# Side-chain replacements in a minibinder for a Streptomyces DUF2867 protein

The target was a DUF2867 domain-containing protein from Streptomyces.

Target sequence: MPLSRALPVHRTAVDPAGAHYASAFAAPVAGLPPLSPEAWARIVFEGAPVALQRCLYAAWRGGLGLRLGPRGARRHVLGWPITATGPGSITLEARSPLLTARNVIRTGGSLVTWSTFVHVTGRTGRAVWASAAPLHHQTVPLLLKRATREVAARA

Starting binder sequence: MDFRPFVEAVLRELTPEERRTFERRVEEVDRAVEEALGNPRALRPNDPLIKAMLLAILKFEREEERARQ

Co-folded model of the target and the binder:
Amino acid sequence: MPLSRALPVHRTAVDPAGAHYASAFAAPVAGLPPLSPEAWARIVFEGAPVALQRCLYAAWRGGLGLRLGPRGARRHVLGWPITATGPGSITLEARSPLLTARNVIRTGGSLVTWSTFVHVTGRTGRAVWASAAPLHHQTVPLLLKRATREVAARA
Amino acid sequence: MDFRPFVEAVLRELTPEERRTFERRVEEVDRAVEEALGNPRALRPNDPLIKAMLLAILKFEREEERARQ
């Protein structure tokens, strides 16, 4: 019997690699249909509830000042430019005068992992990111949980 | 875009428990900025977008919890 329920999501260690902020969240995907990193990124970001998608897009553009593209464009994921792809990863990266943010969705080892790296500029950049970080910590696990439920339901 | 109507509409429909959670999370954002800079409210005390984000997250959590039951 197919079940539409979330798989456990957990925060995991990540090498900051010189970023001012780094985090990673992983969800187990053993037993789910294999999907590309881009497919996962689309389900995670573009499968979110519409109200949350609109708030996220506004927060990224208006709150963080990030230069995003159209939400529905093929070379973007919910407005984030796709700046790199690999067999097990996709990188979504955007910039503003205050910060640069990079989201990496990685598949492999029976996990899907969402890593985020942020470099901030000046006191204003630190403040803007400090206000966003608690929201990021609440949002990422929720989006991953919903995404794994969606993929499980398709099986 | 003006997020105040969304914020007001969602606040009217929160349970008392959800409202306490929302208020606690607003305080968490303020503390995070204060820790980073020492005066968080000079920068973002009344940003409706932050409140809209927190309320959208609460609505989503409510929907996720109902789906688990």

All structures, and all verdicts on whether a replacement strengthened, weakened or preserved binding, came from computation rather than measurement.

## The second and fourth helices and their surroundings

The first mutant was A36I + M53Q. In the binder's second helix, Ala36 grazed the target's Arg126 and Ala130; in its fourth, Met53 nestled among the target's Leu52, Cys55, Leu56, Ala59 and Leu135. Predicted binding was weaker than for the starting design. Ile36 lay against the target's Arg126 and Ala127 and made a backbone hydrogen bond to Arg123, while Gln53 lost touch with Leu52 and Leu56. The added bulk or the altered fit in this hydrophobic patch may have been responsible.

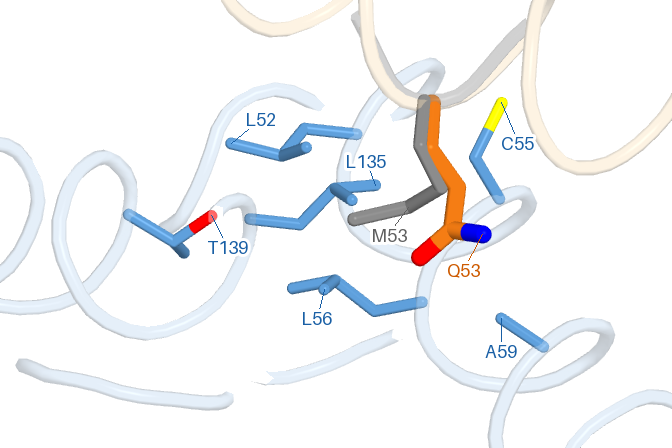
The binder's M53Q replacement near the target's Leu52, Cys55, Leu56 and Leu135, with the old side chain gray, the new one orange and target residues blue. Each close-up shows one of several predicted models, with close polar atoms joined by dashes; only those that persist from model to model count as bonds in the text.

In R44F + E61A, the binder gave up Arg44, which hydrogen-bonded to the target's Ser131, and Glu61, which rested on the target's Leu142. The predicted effect was strongly negative. Phe44 still met the serine but could not make the same hydrogen bond, and Ala61 hardly reached the leucine. Either loss could have contributed.

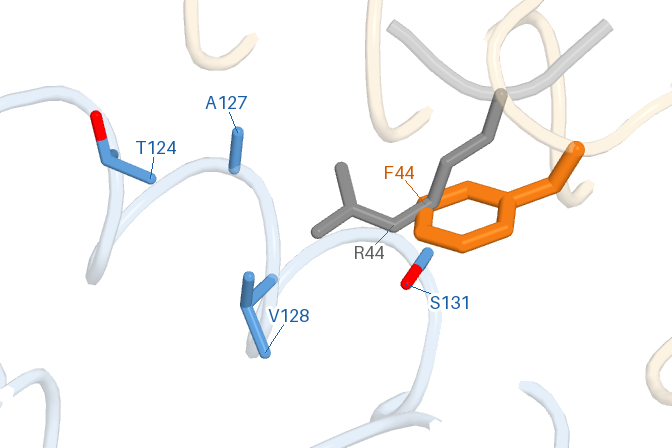
R44F in the binder, near the target's Ala127, Val128 and Ser131.

L37F + E64D changed opposite ends of the interface. The binder's loop residue Leu37 touched the target's Arg123, Arg126 and Ala127, while its Glu64 lay along the target's Arg146 and formed a salt bridge with Arg149. Predicted binding was far weaker, and the complex could not be modelled reliably. A rigid ring may have crowded the loop, or the shorter acid may have been poorly placed.

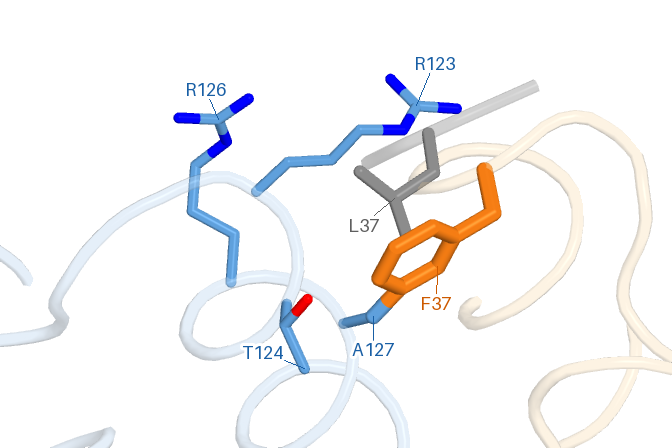
L37F in the binder, beside the target's Arg123, Arg126 and Ala127.

The mutant F6L + E28D trimmed the binder's Phe6, which brushed the target's Cys55, and Glu28, which leaned on the target's Pro134. It was predicted to weaken binding. Leu6 had no lasting contact with the target, and Asp28 only skimmed the proline, suggesting that even conservative replacements could cost useful reach.

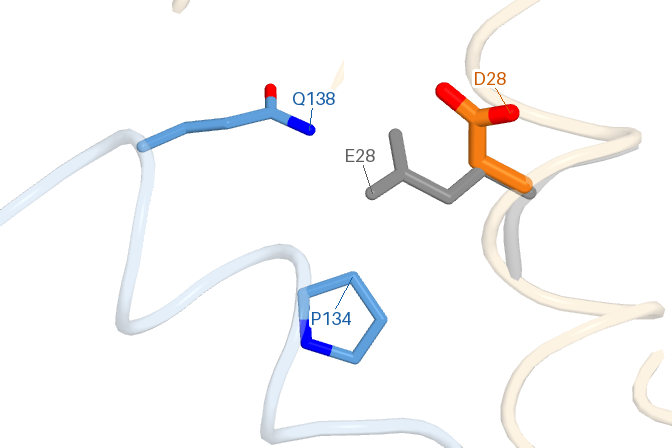
E28D in the binder, with the target's Pro134 and Gln138.

## The third helix and neighboring positions

A42I + L43I put two isoleucines into the binder's third helix. Ala42 had made no consistent contact with the target, and Leu43 had only just reached the target's Ala127. The pair was predicted to be helpful, and this mutant became the best design so far. Neither isoleucine settled against the target, and the binder's Leu37 lost its contact with the target's Arg126, so the contacts did not explain the gain.

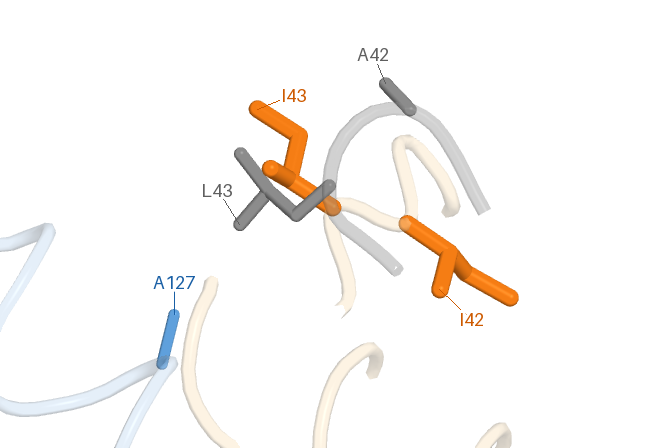
A42I + L43I in the binder, with the target's Ala127.

On that background, R25L + V33N altered the binder's second helix, where Arg25 lay against the target's Gln138 and Val33 against its Ala130 and Ser131. The combination was predicted to be very harmful. Leu25 still touched the glutamine, and Asn33 formed a hydrogen bond to the serine. A new hydrogen bond need not be a net gain, since polar groups must shed water to form it; it may not have repaid the loss of valine's packing or arginine's long, charged side chain.

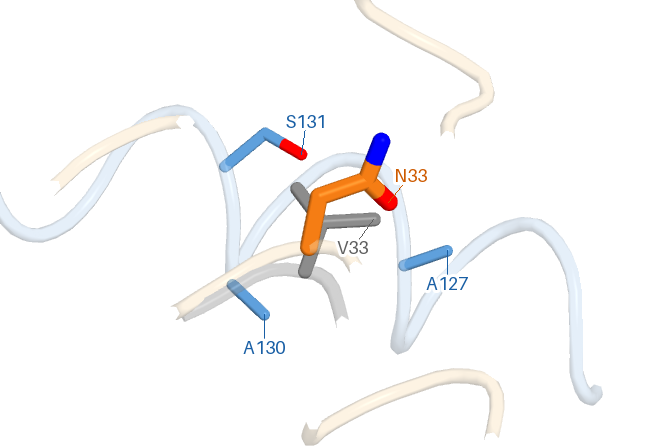
V33N in the binder, facing the target's Ala127, Ala130 and Ser131.

E65R reversed the charge of the binder's Glu65, a fourth-helix residue with no regular partner on the target. Predicted binding was essentially unchanged, and the replacement was not kept. Arg65 also stayed clear of the target, which probably explained why either charge was tolerated.

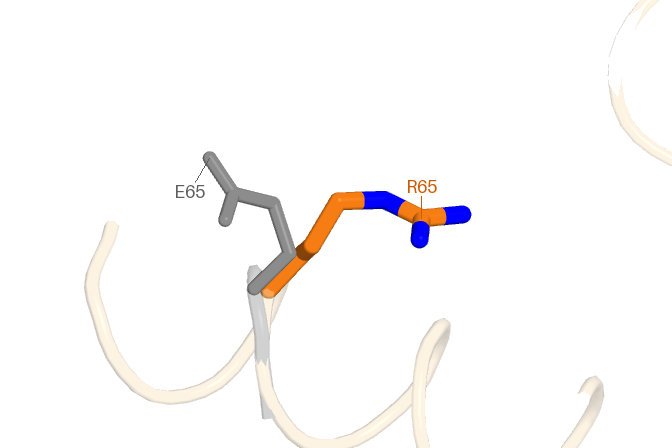
E65R in the binder, with no target residue near enough to be drawn.

## The central hydrophobic patch and its flanks

N46V + M53E combined a replacement at the binder's Asn46, a loop residue without steady target contacts, with another at Met53, which sat among the target's Leu52, Cys55, Leu56, Ala59 and Leu135. The predicted effect was positive, and both replacements joined the two isoleucines in the best design so far. Val46 found no stable partner at this stage, and Glu53 retained only the target's Leu56 and Leu135. Meanwhile, the binder's Phe3 gained contact with the target's Arg54, and its Phe6 pressed more closely on the target's Cys55.

A charge beside leucines is normally costly, so the benefit may have come from the valine or from a shift in how the binder sat. Neither Glu53 nor the earlier Gln53 was tested alone, leaving the preference at this position unresolved.

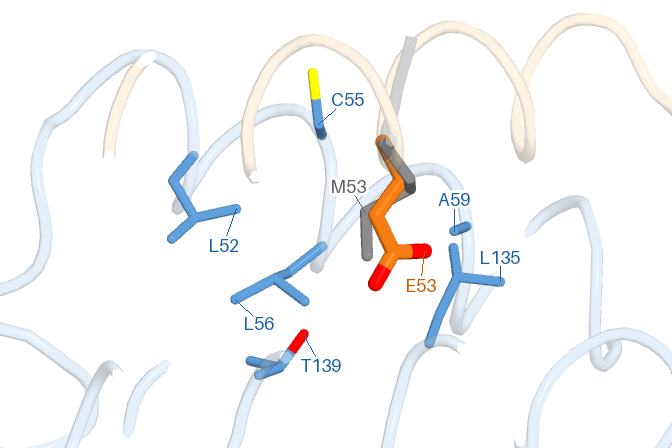
M53E in the binder, among the target's Leu52, Cys55, Leu56, Ala59 and Leu135.

R25H changed only the binder's Arg25, the neighbor of the target's Gln138. Predicted binding fell to a much weaker level. His25 kept that contact, but the binder's Phe6, Ala36 and Leu37 lost interactions with the target's Ala51, Arg126 and Arg123, respectively. Histidine, like the leucine tried earlier, is shorter than arginine and usually uncharged, so reach or charge may have helped to position the binder.

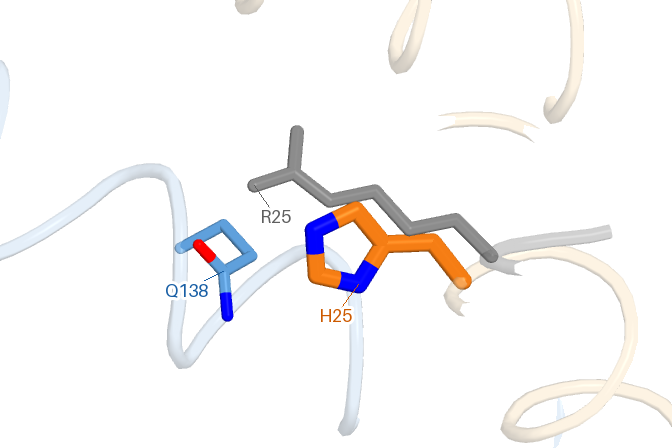
R25H in the binder, next to the target's Gln138.

A56G removed the methyl group of the binder's Ala56, which fitted against the target's Leu52 and Cys55. This was predicted to weaken binding severely, and no dependable bound arrangement emerged. Glycine probably left a gap in the hydrophobic contact, and its flexibility may also have destabilized the fourth helix.

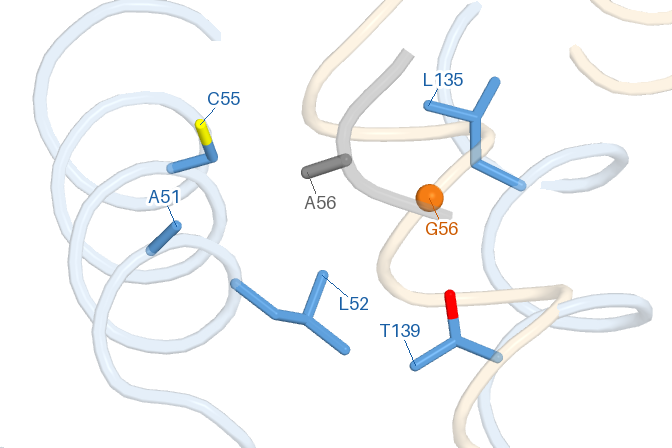
A56G in the binder, overlaid on the earlier design's pose, near the target's Leu52 and Cys55.

L54M + F60W replaced two hydrophobic residues of the same helix. The binder's Leu54 touched the target's Leu135, and its Phe60 lay among the target's Pro49, Leu52, Leu142 and Arg146. For this mutant the predicted effect was sharply negative, with the binder's placement too uncertain to assign contacts. Tryptophan may have been too large for the site, although the more flexible methionine could also have been at fault.

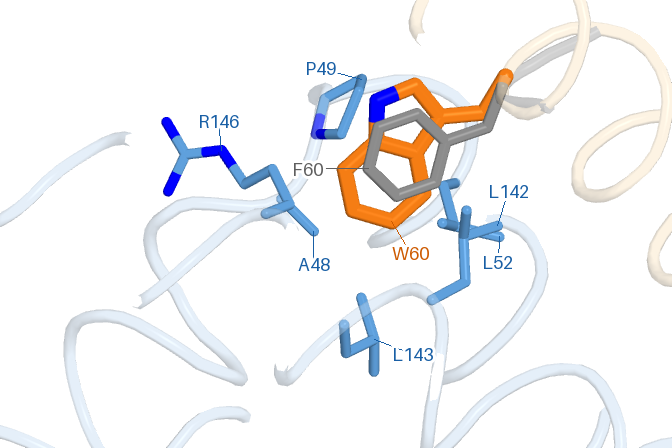
F60W in the binder, with the target's Pro49, Leu52, Leu142 and Arg146.

## The arginine-bearing ends of the site

In A36R + E61Q, the binder's Ala36 had been resting on the target's Arg126, and its Glu61 on the target's Leu142. The mutant was predicted to bind much more weakly. Arg36 made only glancing contact with the target's Ala130; Gln61 stayed on Leu142, but the binder's Ile57 lost the target's Leu135. Both replacements made the binder more positive near arginine-rich surfaces, which may have been unfavorable. Arginine, like isoleucine before it, also added bulk at position 36.

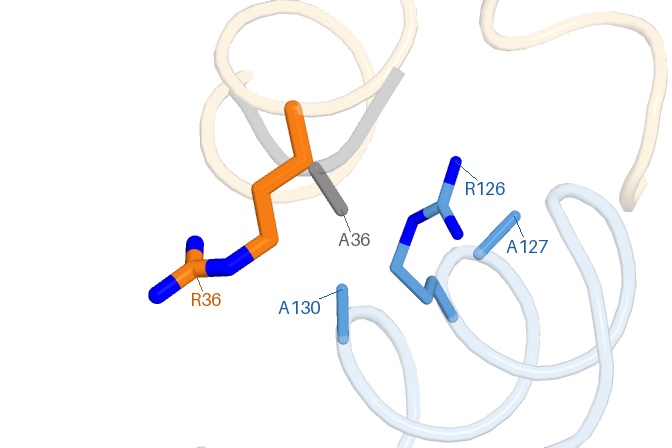
A36R in the binder, near the target's Arg126, Ala127 and Ala130.

E64K reversed the charge of the binder's Glu64, which ran alongside the target's Arg146 and paired with its Arg149. The replacement was predicted to be highly harmful, and the model gave no trustworthy complex. Lysine would have exchanged a salt bridge for repulsion, the likely reason that this reversal mattered when the one next door, at position 65, had not.

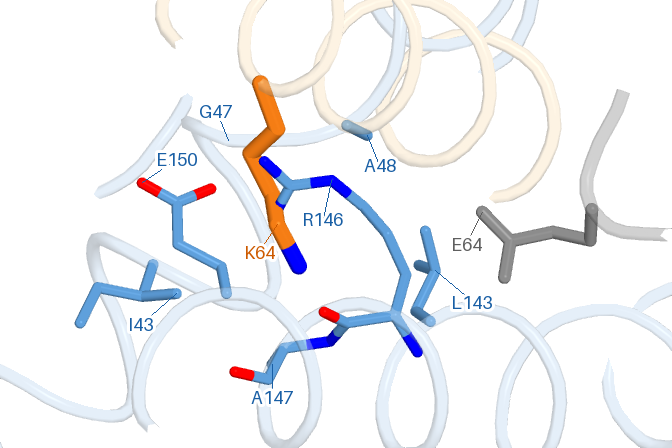
E64K in the binder, superimposed on the earlier design's pose, with the target's Leu143, Arg146 and Glu150.

L49S + F60Y introduced two hydroxyl groups. The binder's Leu49 had covered the target's Ala58 and Gly62, and its Phe60 had occupied the site formed by the target's Pro49, Leu52, Leu142 and Arg146. Predicted binding was much weaker, again without a well-defined docking position. Serine would have covered less nonpolar surface, and tyrosine may have brought a hydroxyl where there was no room or partner for it.

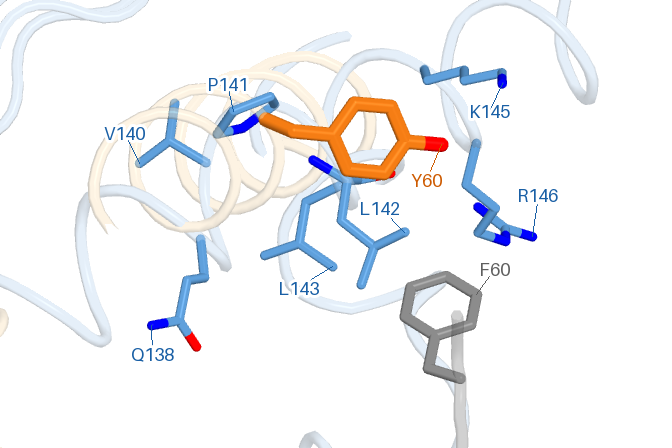
F60Y in the binder, placed on the earlier design's pose, near the target's Leu142, Leu143 and Arg146.

L37G removed the side chain of the binder's Leu37, which touched the target's Arg123 and Ala127 and made a backbone hydrogen bond to Arg123. It was predicted to strengthen binding and was carried into the best design so far. Gly37 scarcely met the arginine, but its neighbors adjusted: the binder's Ala36 exchanged packing for a backbone hydrogen bond with the target's Arg126, its Ala32 moved from the target's Ala130 to Pro134, and its Ile43 reached the target's Ser131. A small, flexible residue probably let this loop settle better, consistent with the poor showing of the mutant containing Phe37.

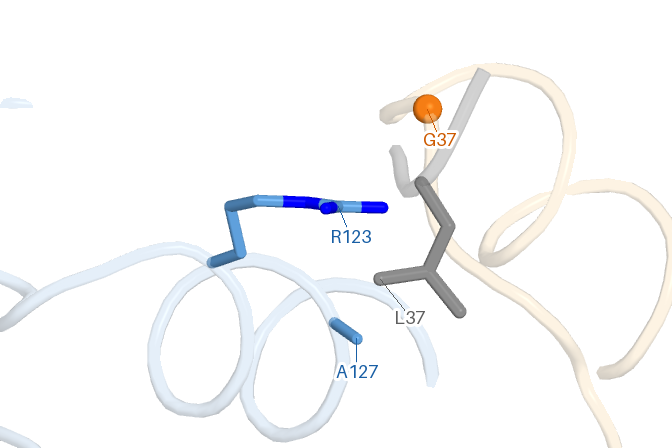
L37G in the binder, beside the target's Arg123 and Ala127.

E28W + E64D enlarged the binder's Glu28, by then only lightly touching the target's Pro134 and Gln138, and shortened its Glu64, the partner of the target's Arg146 and Arg149. A large negative effect was predicted. Trp28 lay against both the proline and the glutamine, and Asp64 formed salt bridges with the target's Lys145 and Arg149 while leaving Arg146. However, the contacts that the binder's Ala32, Ala36 and Ile43 had just gained disappeared. The attractive local interactions may have come at the expense of the overall fit.

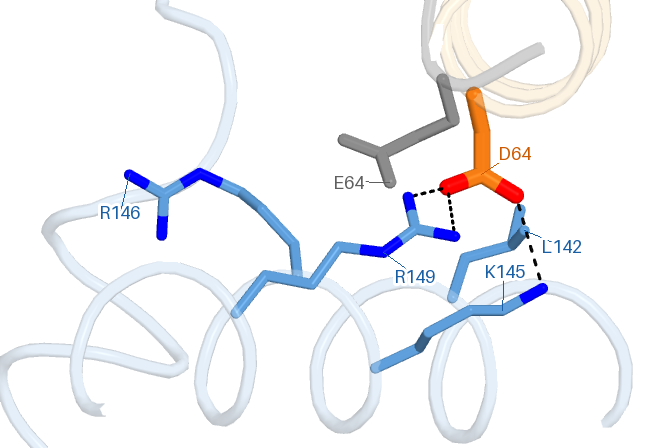
E64D in the binder, with the target's Lys145, Arg146 and Arg149.

## Positions outside and within the interface

L14F + R66E changed the binder's Leu14, in a loop, and Arg66, in the fourth helix, neither of which consistently touched the target. The pair was predicted to weaken binding greatly. The new residues also stayed off the target, yet the binder's Arg25 lost contact with the target's Gln138, and its Ala36 lost the hydrogen bond to the target's Arg126. The effect was presumably indirect, perhaps through the binder's own fold.

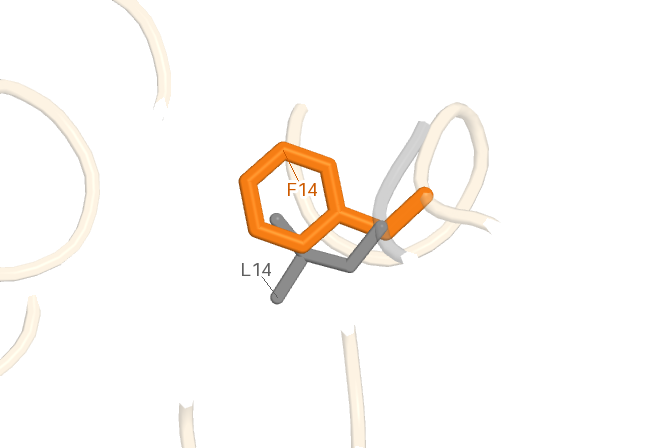
L14F in the binder, with no target residue close enough to appear.

F60A removed the ring of the binder's Phe60 from among the target's Pro49, Leu52, Leu142 and Arg146. Predicted binding was far weaker, and the binder could not be placed with confidence. Alanine probably left this site largely empty. The mutants with tryptophan or tyrosine here had also fared badly, suggesting a close fit to phenylalanine, although each of those carried a second replacement.

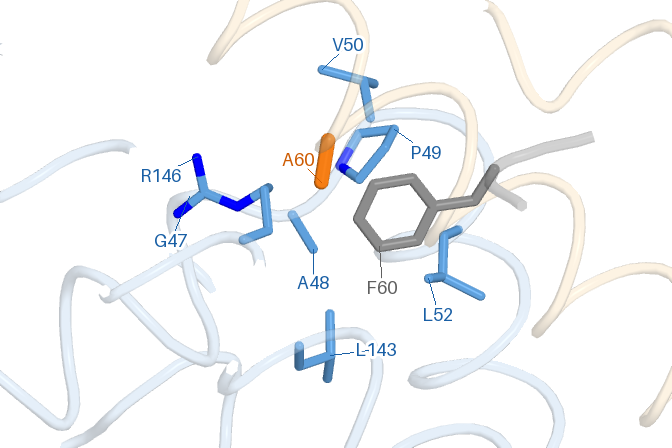
F60A in the binder, laid over the earlier design's pose, with the target's Pro49, Leu52 and Arg146.

## What the predictions favored on this target

The best design overall carried L37G + A42I + L43I + N46V + M53E. Its predicted binding was far stronger than that of the starting design, and its interface was modelled with confidence.

Final binder sequence: MDFRPFVEAVLRELTPEERRTFERRVEEVDRAVEEAGGNPRIIRPVDPLIKAELLAILKFEREEERARQ

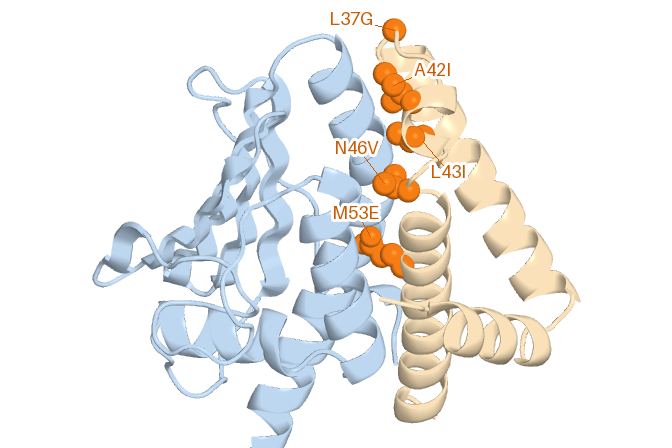
The whole final complex, with the target pale blue, the binder pale orange and side chains that differ from the start shown as orange spheres.

The predictions favored a binder whose fourth helix fitted closely against the target's hydrophobic surface. Single replacements gave the clearest support for the binder's Phe60 at the target's Pro49, Leu52 and Leu142, its Ala56 against the target's Leu52 and Cys55, its Glu64 beside the target's Arg146 and Arg149, and its Arg25 at the target's Gln138. In the loop facing the target's Arg123, glycine was preferred to leucine at binder position 37.

Less directly, the models supported nonpolar side chains around this core: the binder's Phe3 and Phe6 near the target's Cys55, its Leu49 over the target's Ala58, its Ile50, Leu54 and Ile57 on the target's Leu135, and its Val33 and Ile43 at the target's Ser131. The binder's Val46 ultimately touched the target's Gly63, but, like Ile42, Ile43 and Glu53, was never tested alone.

The predictions argued against a positive charge at binder position 64, glycine at 56, loss of the ring at 60 and histidine at 25. Paired replacements also cautioned against bulk at positions 36 and 37, larger rings at 60, aspartate at 64 and loss of Glu61. Throughout, the fit of the whole binder appeared to matter more than any added local contact.